# Designing a minibinder against a Thermoleophilia helix-turn-helix transcriptional regulator

The target is a helix-turn-helix transcriptional regulator from Thermoleophilia.

Target sequence: MNVRPGEGDPVCPRYQDAAELVGRRWSAAVIRVTLDGPARFTHIQQRVHGVSARLLTQRLRELEDAGIVERAPGPAGAVSYSLTDKGRALARVIAELERWSRAWT

Starting minibinder: NKEEEEEQRRAMEKDGMQFVDDIVKEEDLDDAEIAEELKEILKDQFMEASPELIDEIVEKSMKKLRAKKAAQ

In silico complex, binder last:
């Protein structure tokens, strides 16, 4: 349904791209976990209830490819995931989504 | 160094069983397919582990999986 023709500008494609990136299943939850600091795969999986190893692998690669998370060697030789500067710039977006969910859902 | 290798081995064994349990839940795979998926995840998550160590952990994890199936 549309309001009257000519009202309101179209939604920017860059905004839509960002919304779809963050809105992909589990992506916001993964970012939420990494906001607390560097995290191993299994720690992320434990905190993101219901995500399979296969899907989590895919989400982490997508976030890495988008420049939101980065990989580094961690304790016991396991890969650790951290937010980049680009990823940390999403901190307020994630925090407000969490706040909204607690108030309205 | 021997202490670092043992720490890595323990972490891989623990994570390996978590990965196996998840793979089994998600897909109807035979044992060879499960082992191959486990191998790929371990290589991705433990980039510095030798191929020999990866294979050892895969075998240990698959032995535990078979033992769990036999006990059901």
């Amino acid at each position: 349904m549309n309001v009257r023709p000519g009202e309101g500008d179209p939604v920017c494609p860059r905004y839509q791209d960002a919304a779809e990136l963050v809105g992909r299943r589990w992506s916001a939850a993964v970012i939420r976990v990494t906001l607390d600091g560097p995290a191993r795969f299994t720690h992320i999986q434990q905190r993101v209830h219901g995500v399979s190893a296969r899907l989590l692998t895919q989400r982490l690669r997508e976030l890495e490819d988008a420049g939101i998370v980065e990989r580094a060697p961690g304790p016991a030789g396991a890969v650790s995931y951290s937010l980049t500067d680009k990823g940390r710039a999403l901190a307020r977006v994630i925090a407000e989504l969490e706040r909204w969910s607690r108030a309205w859902t | 160094n021997k202490e670092e290798e043992e720490e890595q081995r323990r972490a891989m064994e623990k994570d390996g069983m978590q990965f196996v349990d998840d793979i089994v839940k998600e897909e109807d795979l035979d044992d060879a397919e499960i082992a191959e998926e486990l191998k790929e995840i371990l290589k991705d998550q433990f980039m510095e582990a030798s191929p020999e160590l990866i294979d050892e952990i895969v075998e240990k994890s698959m032995k535990k999986l078979r033992a769990k199936k036999a006990a059901q």

All structures here are computed, so every effect on binding is a prediction rather than a measurement.

## 1. Position 11

The first round changes the binder's A to S at position 11, and predicted affinity is essentially unchanged. In the first helix, A11 only grazes the target's R40 and A76, whereas serine hydrogen-bonds to R40. The added bond brings no clear benefit, and the starting design stays.

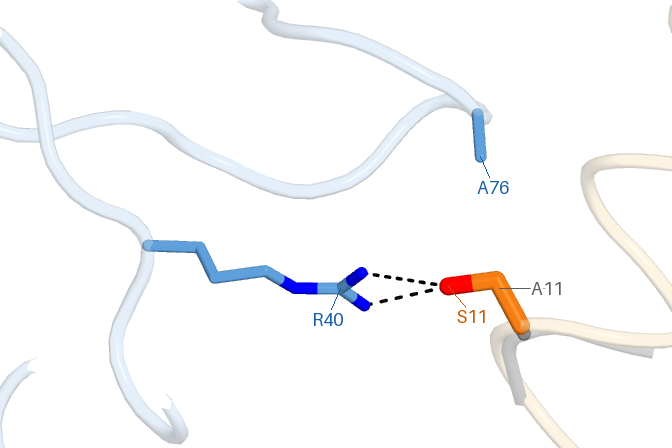
A to S at position 11 near target R40 and A76, with the old side chain gray, the new one orange and target residues blue. Dashes in these pictures mark polar contacts in a single prediction; some don't hold up in repeat predictions, and the text doesn't count them.

## 2. Positions 8 and 22

Changing Q to Y at position 8 and D to E at position 22 makes predicted binding much weaker. Tyrosine adds target G77 to an existing contact with A76. Glutamate merely rests against target Q45, giving up aspartate's hydrogen bonds to that residue and the A53 backbone. Those losses may matter, but the two changes cannot be separated.

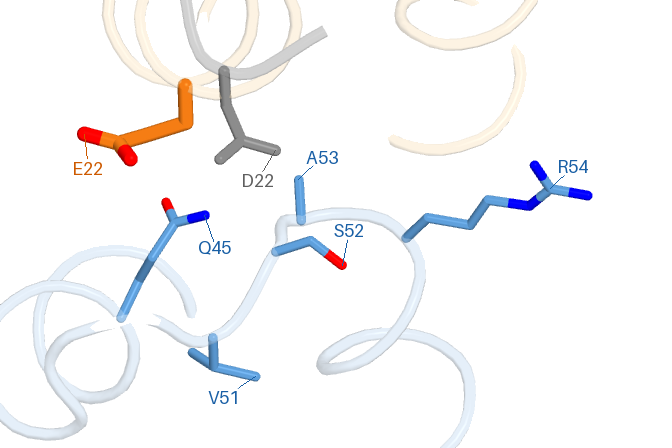
D to E at position 22, with target Q45, S52 and A53.

## 3. Positions 27 and 45

With E to A at position 27 and Q to L at position 45, predicted affinity decreases sharply. Alanine removes a salt bridge from the binder's loop to target R54. Leucine, in the second helix, preserves contact with target F41 and a backbone hydrogen bond to V79, but cannot hydrogen-bond to Y81. Either polar loss could be responsible.

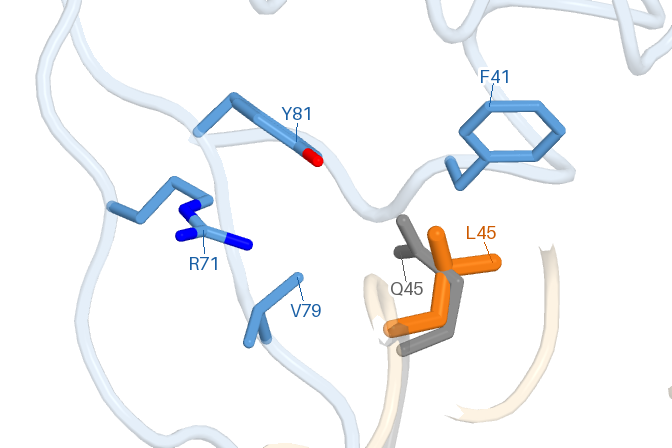
Q to L at position 45, with target F41, V79 and Y81.

## 4. Positions 26 and 45

Combining E to Y at position 26 with Q to M at position 45 gives a far poorer predicted binder. Tyrosine lies against target S52, as glutamate does. Methionine, like leucine, keeps the target's F41 and V79 but loses Y81, which suggests that glutamine's amide matters.

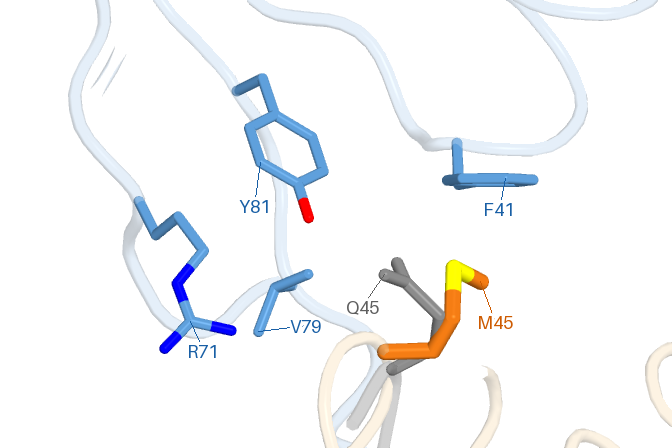
Q to M at position 45, with target F41, V79 and Y81.

## 5. Positions 19 and 26

Changing F to S at position 19 and E to Q at position 26 is predicted to impair binding severely. The binder's F19 covers target F41 and T42, while the small serine holds neither. Glutamine gains a hydrogen bond to the target's S52 backbone, but binder D22 loses S52 and A53. Removing the ring plausibly costs more than the new bond returns.

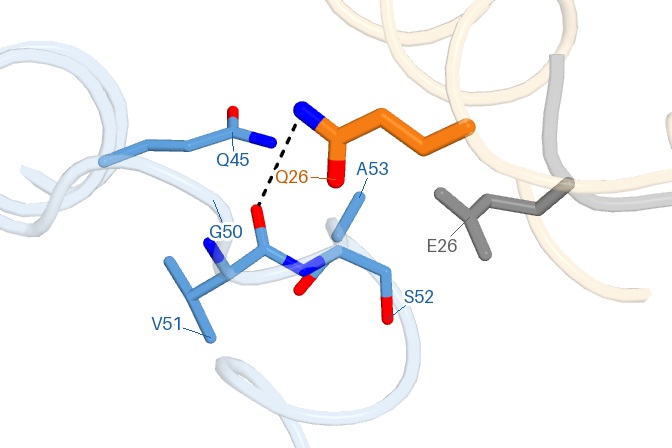
E to Q at position 26, with target G50, V51 and S52.

## 6. Positions 7 and 37

Predicted affinity decreases with E to R at position 7 and E to D at position 37. Arginine loosens the contact with target A76, while the shorter aspartate retains the salt bridge to target R54. These small differences do not settle the cause.

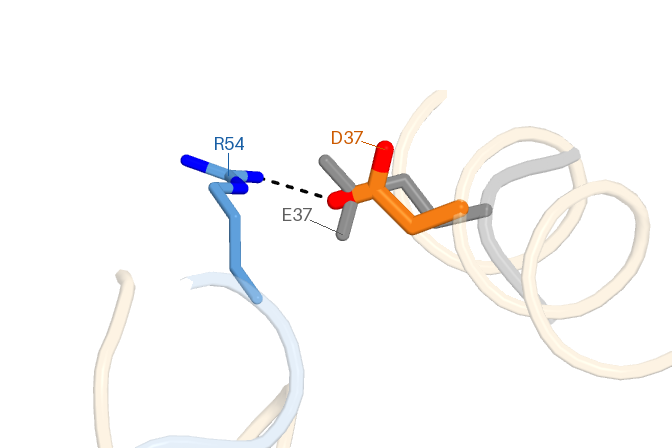
E to D at position 37, with target R54.

## 7. Positions 8 and 44

After Q to R at position 8 and D to Q at position 44, predicted binding is weaker. Arginine only brushes the target's A76 and G77. Glutamine trades salt bridges with target R61 and R71 for hydrogen bonds to R61, Y81 and the T57 backbone. A neutral amide may suit this basic patch less well than an acid.

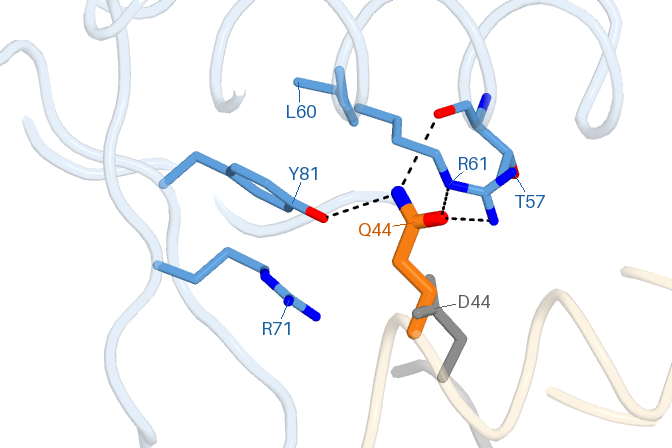
D to Q at position 44, with target T57, R61, R71 and Y81.

## 8. Positions 24 and 26

Changing V to S at position 24 and E to Y at position 26 yields a better predicted binder, which becomes the best design so far. Neither residue at 24 makes lasting target contact, and tyrosine keeps the contact with target S52. The gains appear elsewhere: binder Q18 hydrogen-bonds to target Q45 and Q46, and binder I41 meets target F41. The effect may therefore be indirect. Tyrosine's presence here also points to methionine as the likelier problem in round 4.

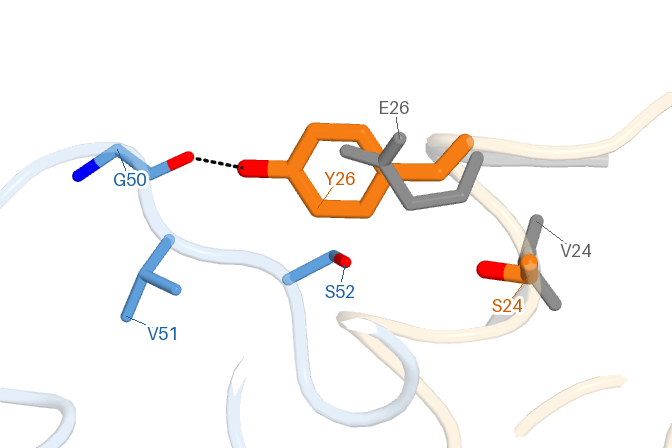
V to S at position 24 and E to Y at position 26, with target G50, V51 and S52.

## 9. Positions 41 and 47

With I to L at position 41 and M to E at position 47, predicted affinity increases, and both changes are carried forward. Leucine maintains the hydrophobic contact with target F41. Glutamate, in the loop after the second helix, still lies against target V79 and adds a salt bridge to R71. That charge pair is an appealing explanation, although leucine may contribute.

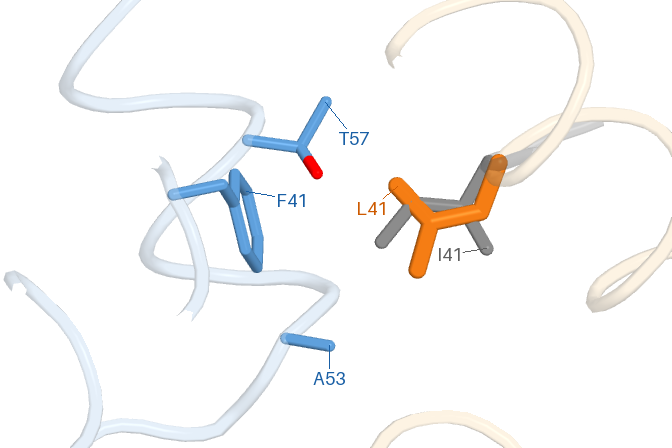
I to L at position 41, with target F41, A53 and T57.

## 10. Position 15

The single change of D to N at position 15 makes predicted binding much weaker. The salt bridge to target R40 disappears, contact with T42 fades, and binder L41 loses target F41. Since asparagine is nearly the size of aspartate, the negative charge is probably what counts.

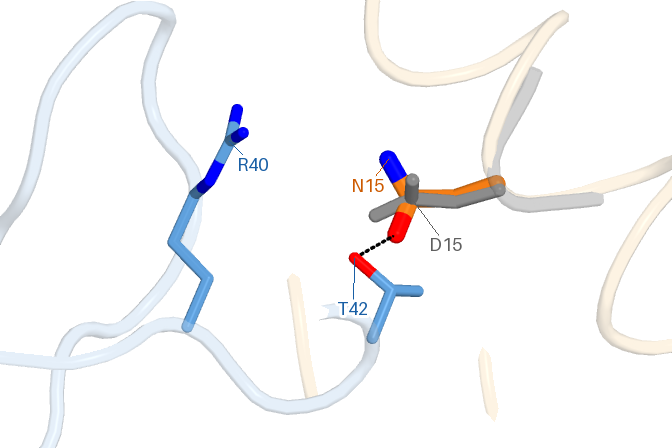
D to N at position 15, with target R40 and T42.

## 11. Position 41

Changing L to T at position 41 is predicted to impair binding greatly. Leucine reaches the ring of target F41, but threonine makes no stable target contact. It appears too short and polar for this hydrophobic spot.

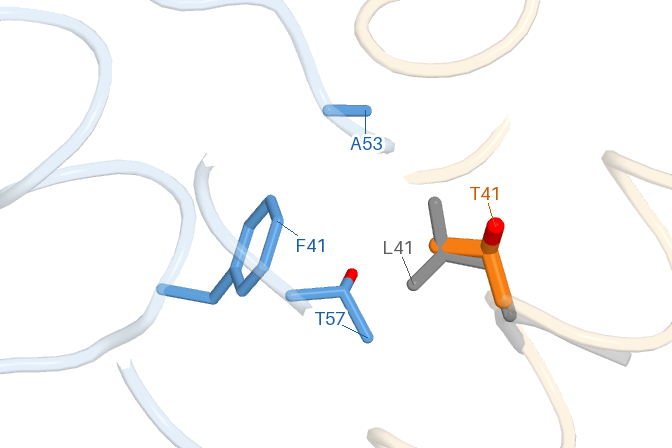
L to T at position 41, with target F41, A53 and T57.

## 12. Positions 8 and 15

Q to R at position 8 with D to W at position 15 produces a far poorer predicted binder. The complex cannot be modeled reliably, so the new contacts are unknown. Tryptophan cannot replace aspartate's salt bridge to target R40, consistent with round 10, though arginine may share the blame.

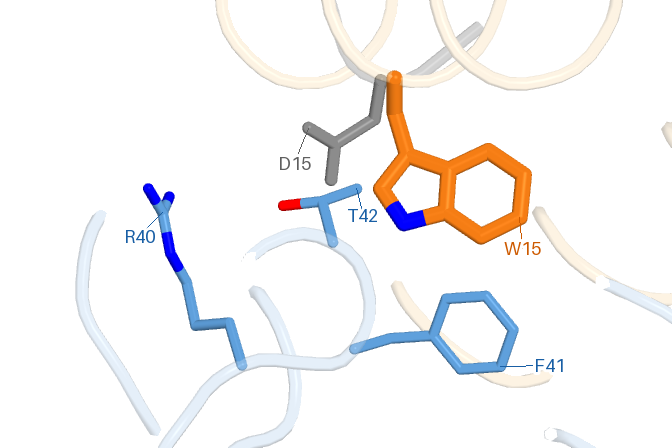
D to W at position 15, with target R40, F41 and T42.

## 13. Positions 18 and 22

Changing Q to R at position 18 and D to E at position 22 leaves predicted binding about the same, and neither is kept. Arginine touches target T42 and Q46 without glutamine's hydrogen bonds. Glutamate here preserves aspartate's contacts with target Q45, S52 and A53, so its effect seems to depend on the surrounding residues.

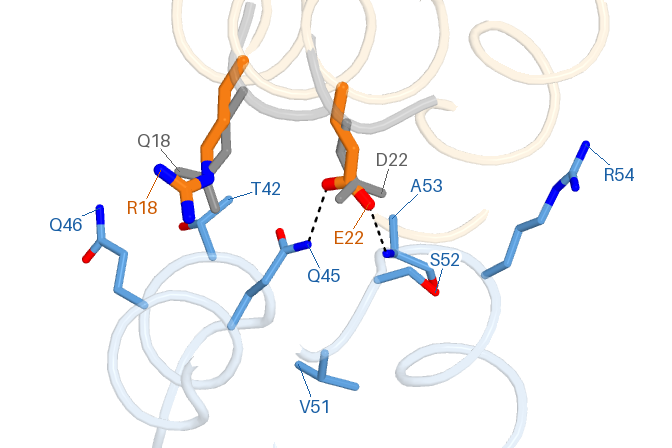
Q to R at position 18 and D to E at position 22, with target T42, Q45, Q46, S52 and A53.

## 14. Positions 44 and 46

Predicted affinity decreases steeply with D to E at position 44 and F to L at position 46. Beforehand, binder D44 pairs with target R71, and binder F46 lies over target G77 and A78. No dependable binding arrangement emerges afterward, leaving it unclear whether the longer acid or the missing ring is responsible.

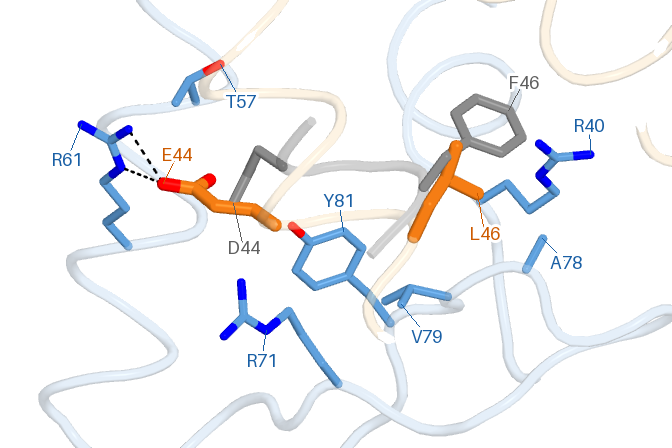
D to E at position 44 and F to L at position 46, with target R71, A78 and V79.

## 15. Position 22

Changing D to N at position 22 is predicted to improve binding, and this becomes the best design so far. Asparagine gives up the hydrogen bond to target Q45, keeps the one to the A53 backbone and adds one to the V51 backbone. Unlike aspartate, its amide can donate to a backbone carbonyl, which may explain the gain. Nearby, binder Y26 reaches target G50, and binder E27 gains contacts with target S52 and the R54 backbone.

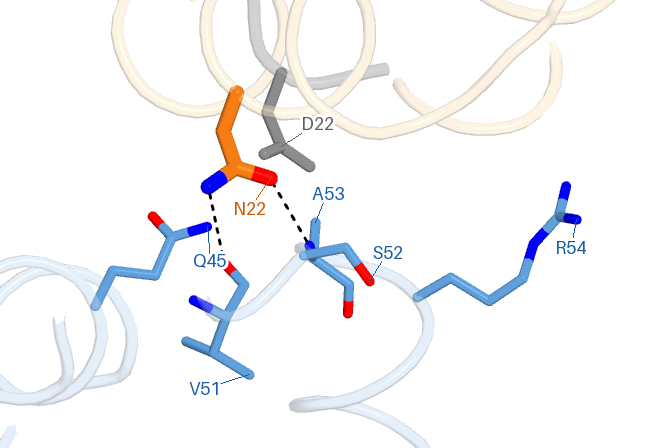
D to N at position 22, with target Q45, V51, S52 and A53.

## 16. Position 37

With E to M at position 37, predicted binding is far weaker. Methionine touches target A53 and R54 but cannot form glutamate's salt bridge, and binder N22 loses target V51 and S52. Nonpolar contact seems a poor substitute for charge pairing here.

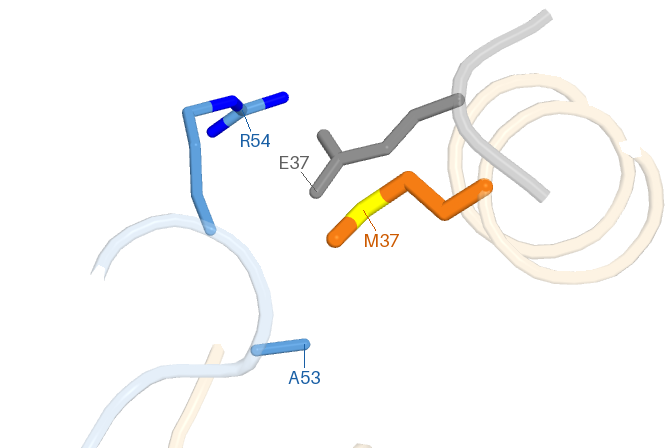
E to M at position 37, with target A53 and R54.

## 17. Positions 15 and 18

D to Q at position 15 with Q to T at position 18 makes a much poorer predicted binder. The salt bridge to target R40 is lost again, and the short threonine forms none of glutamine's hydrogen bonds to target T42, Q45 and Q46. Binder F19 also leaves target F41 and T42, suggesting that the first helix sits differently.

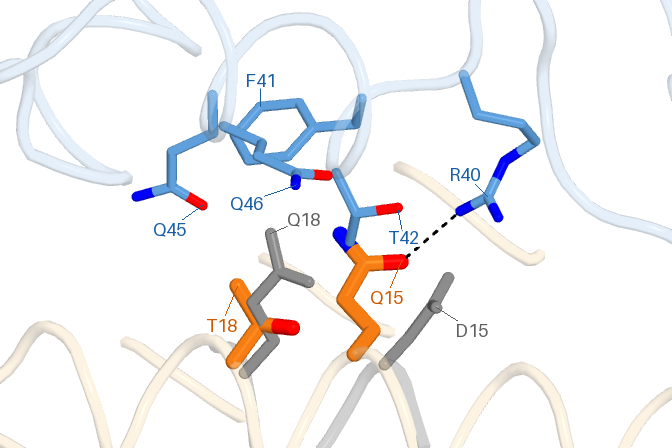
D to Q at position 15 and Q to T at position 18, with target R40, T42, Q45 and Q46.

## 18. Positions 22 and 37

Predicted affinity decreases greatly on changing N to H at position 22 and E to W at position 37. Histidine rests against target Q45 and forfeits the backbone hydrogen bonds to V51 and A53. Tryptophan touches target R54 without a salt bridge. Both rings displace polar interactions, and either could account for the drop.

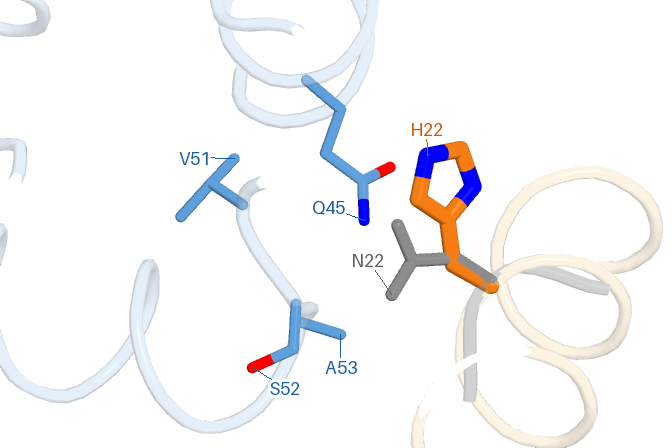
N to H at position 22, with target Q45, V51 and A53.

## 19. Positions 19 and 29

Changing F to H at position 19 and L to F at position 29 has little effect on predicted affinity, and neither is kept. Histidine holds target F41 but loses T42, while phenylalanine makes firmer contact with target R54 than leucine does. Gains and losses may cancel.

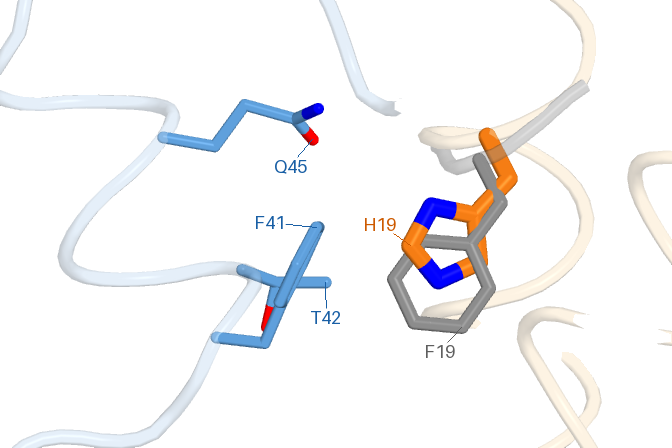
F to H at position 19, with target F41 and T42.

## What the predictions favor

The best design overall comes from round 15 and is a far better predicted binder than the start, with a confidently modeled interface. It carries five changes, giving N22, S24, Y26, L41 and E47.

Final minibinder: NKEEEEEQRRAMEKDGMQFVDNISKYEDLDDAEIAEELKELLKDQFEEASPELIDEIVEKSMKKLRAKKAAQ

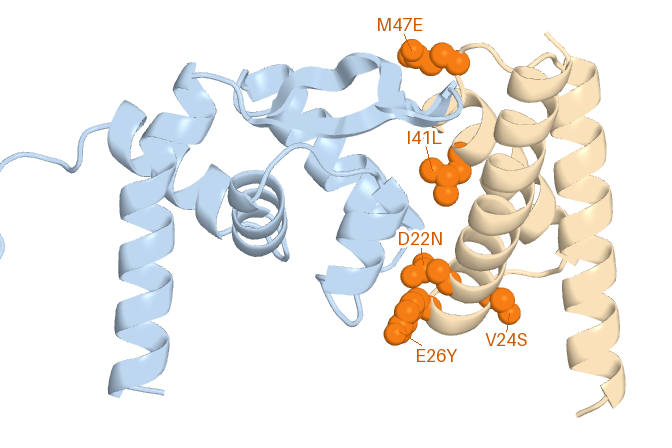
The final complex, with the target pale blue, the binder pale orange and side chains that differ from the start as orange spheres.

The predictions favor acids facing the target's arginines: binder D15 at R40, E27 and E37 at R54, and D44 and E47 at R71. Single changes support this most directly at positions 15 and 37. Around target F41, they favor a sizable hydrophobic residue at binder position 41 and probably a ring at 19, while binder F46 covers target G77 and A78.

Amides suit the polar sites. Binder N22 bonds to the target's V51 and A53 backbone, binder Q45 to target Y81, and binder Q18 to target T42, Q45 and Q46, although arginine appears tolerable at 18. The changes to avoid are neutralizing binder positions 15 or 37, placing small polar residues at 19 or 41, and probably exchanging the amide at 45 for a nonpolar side chain.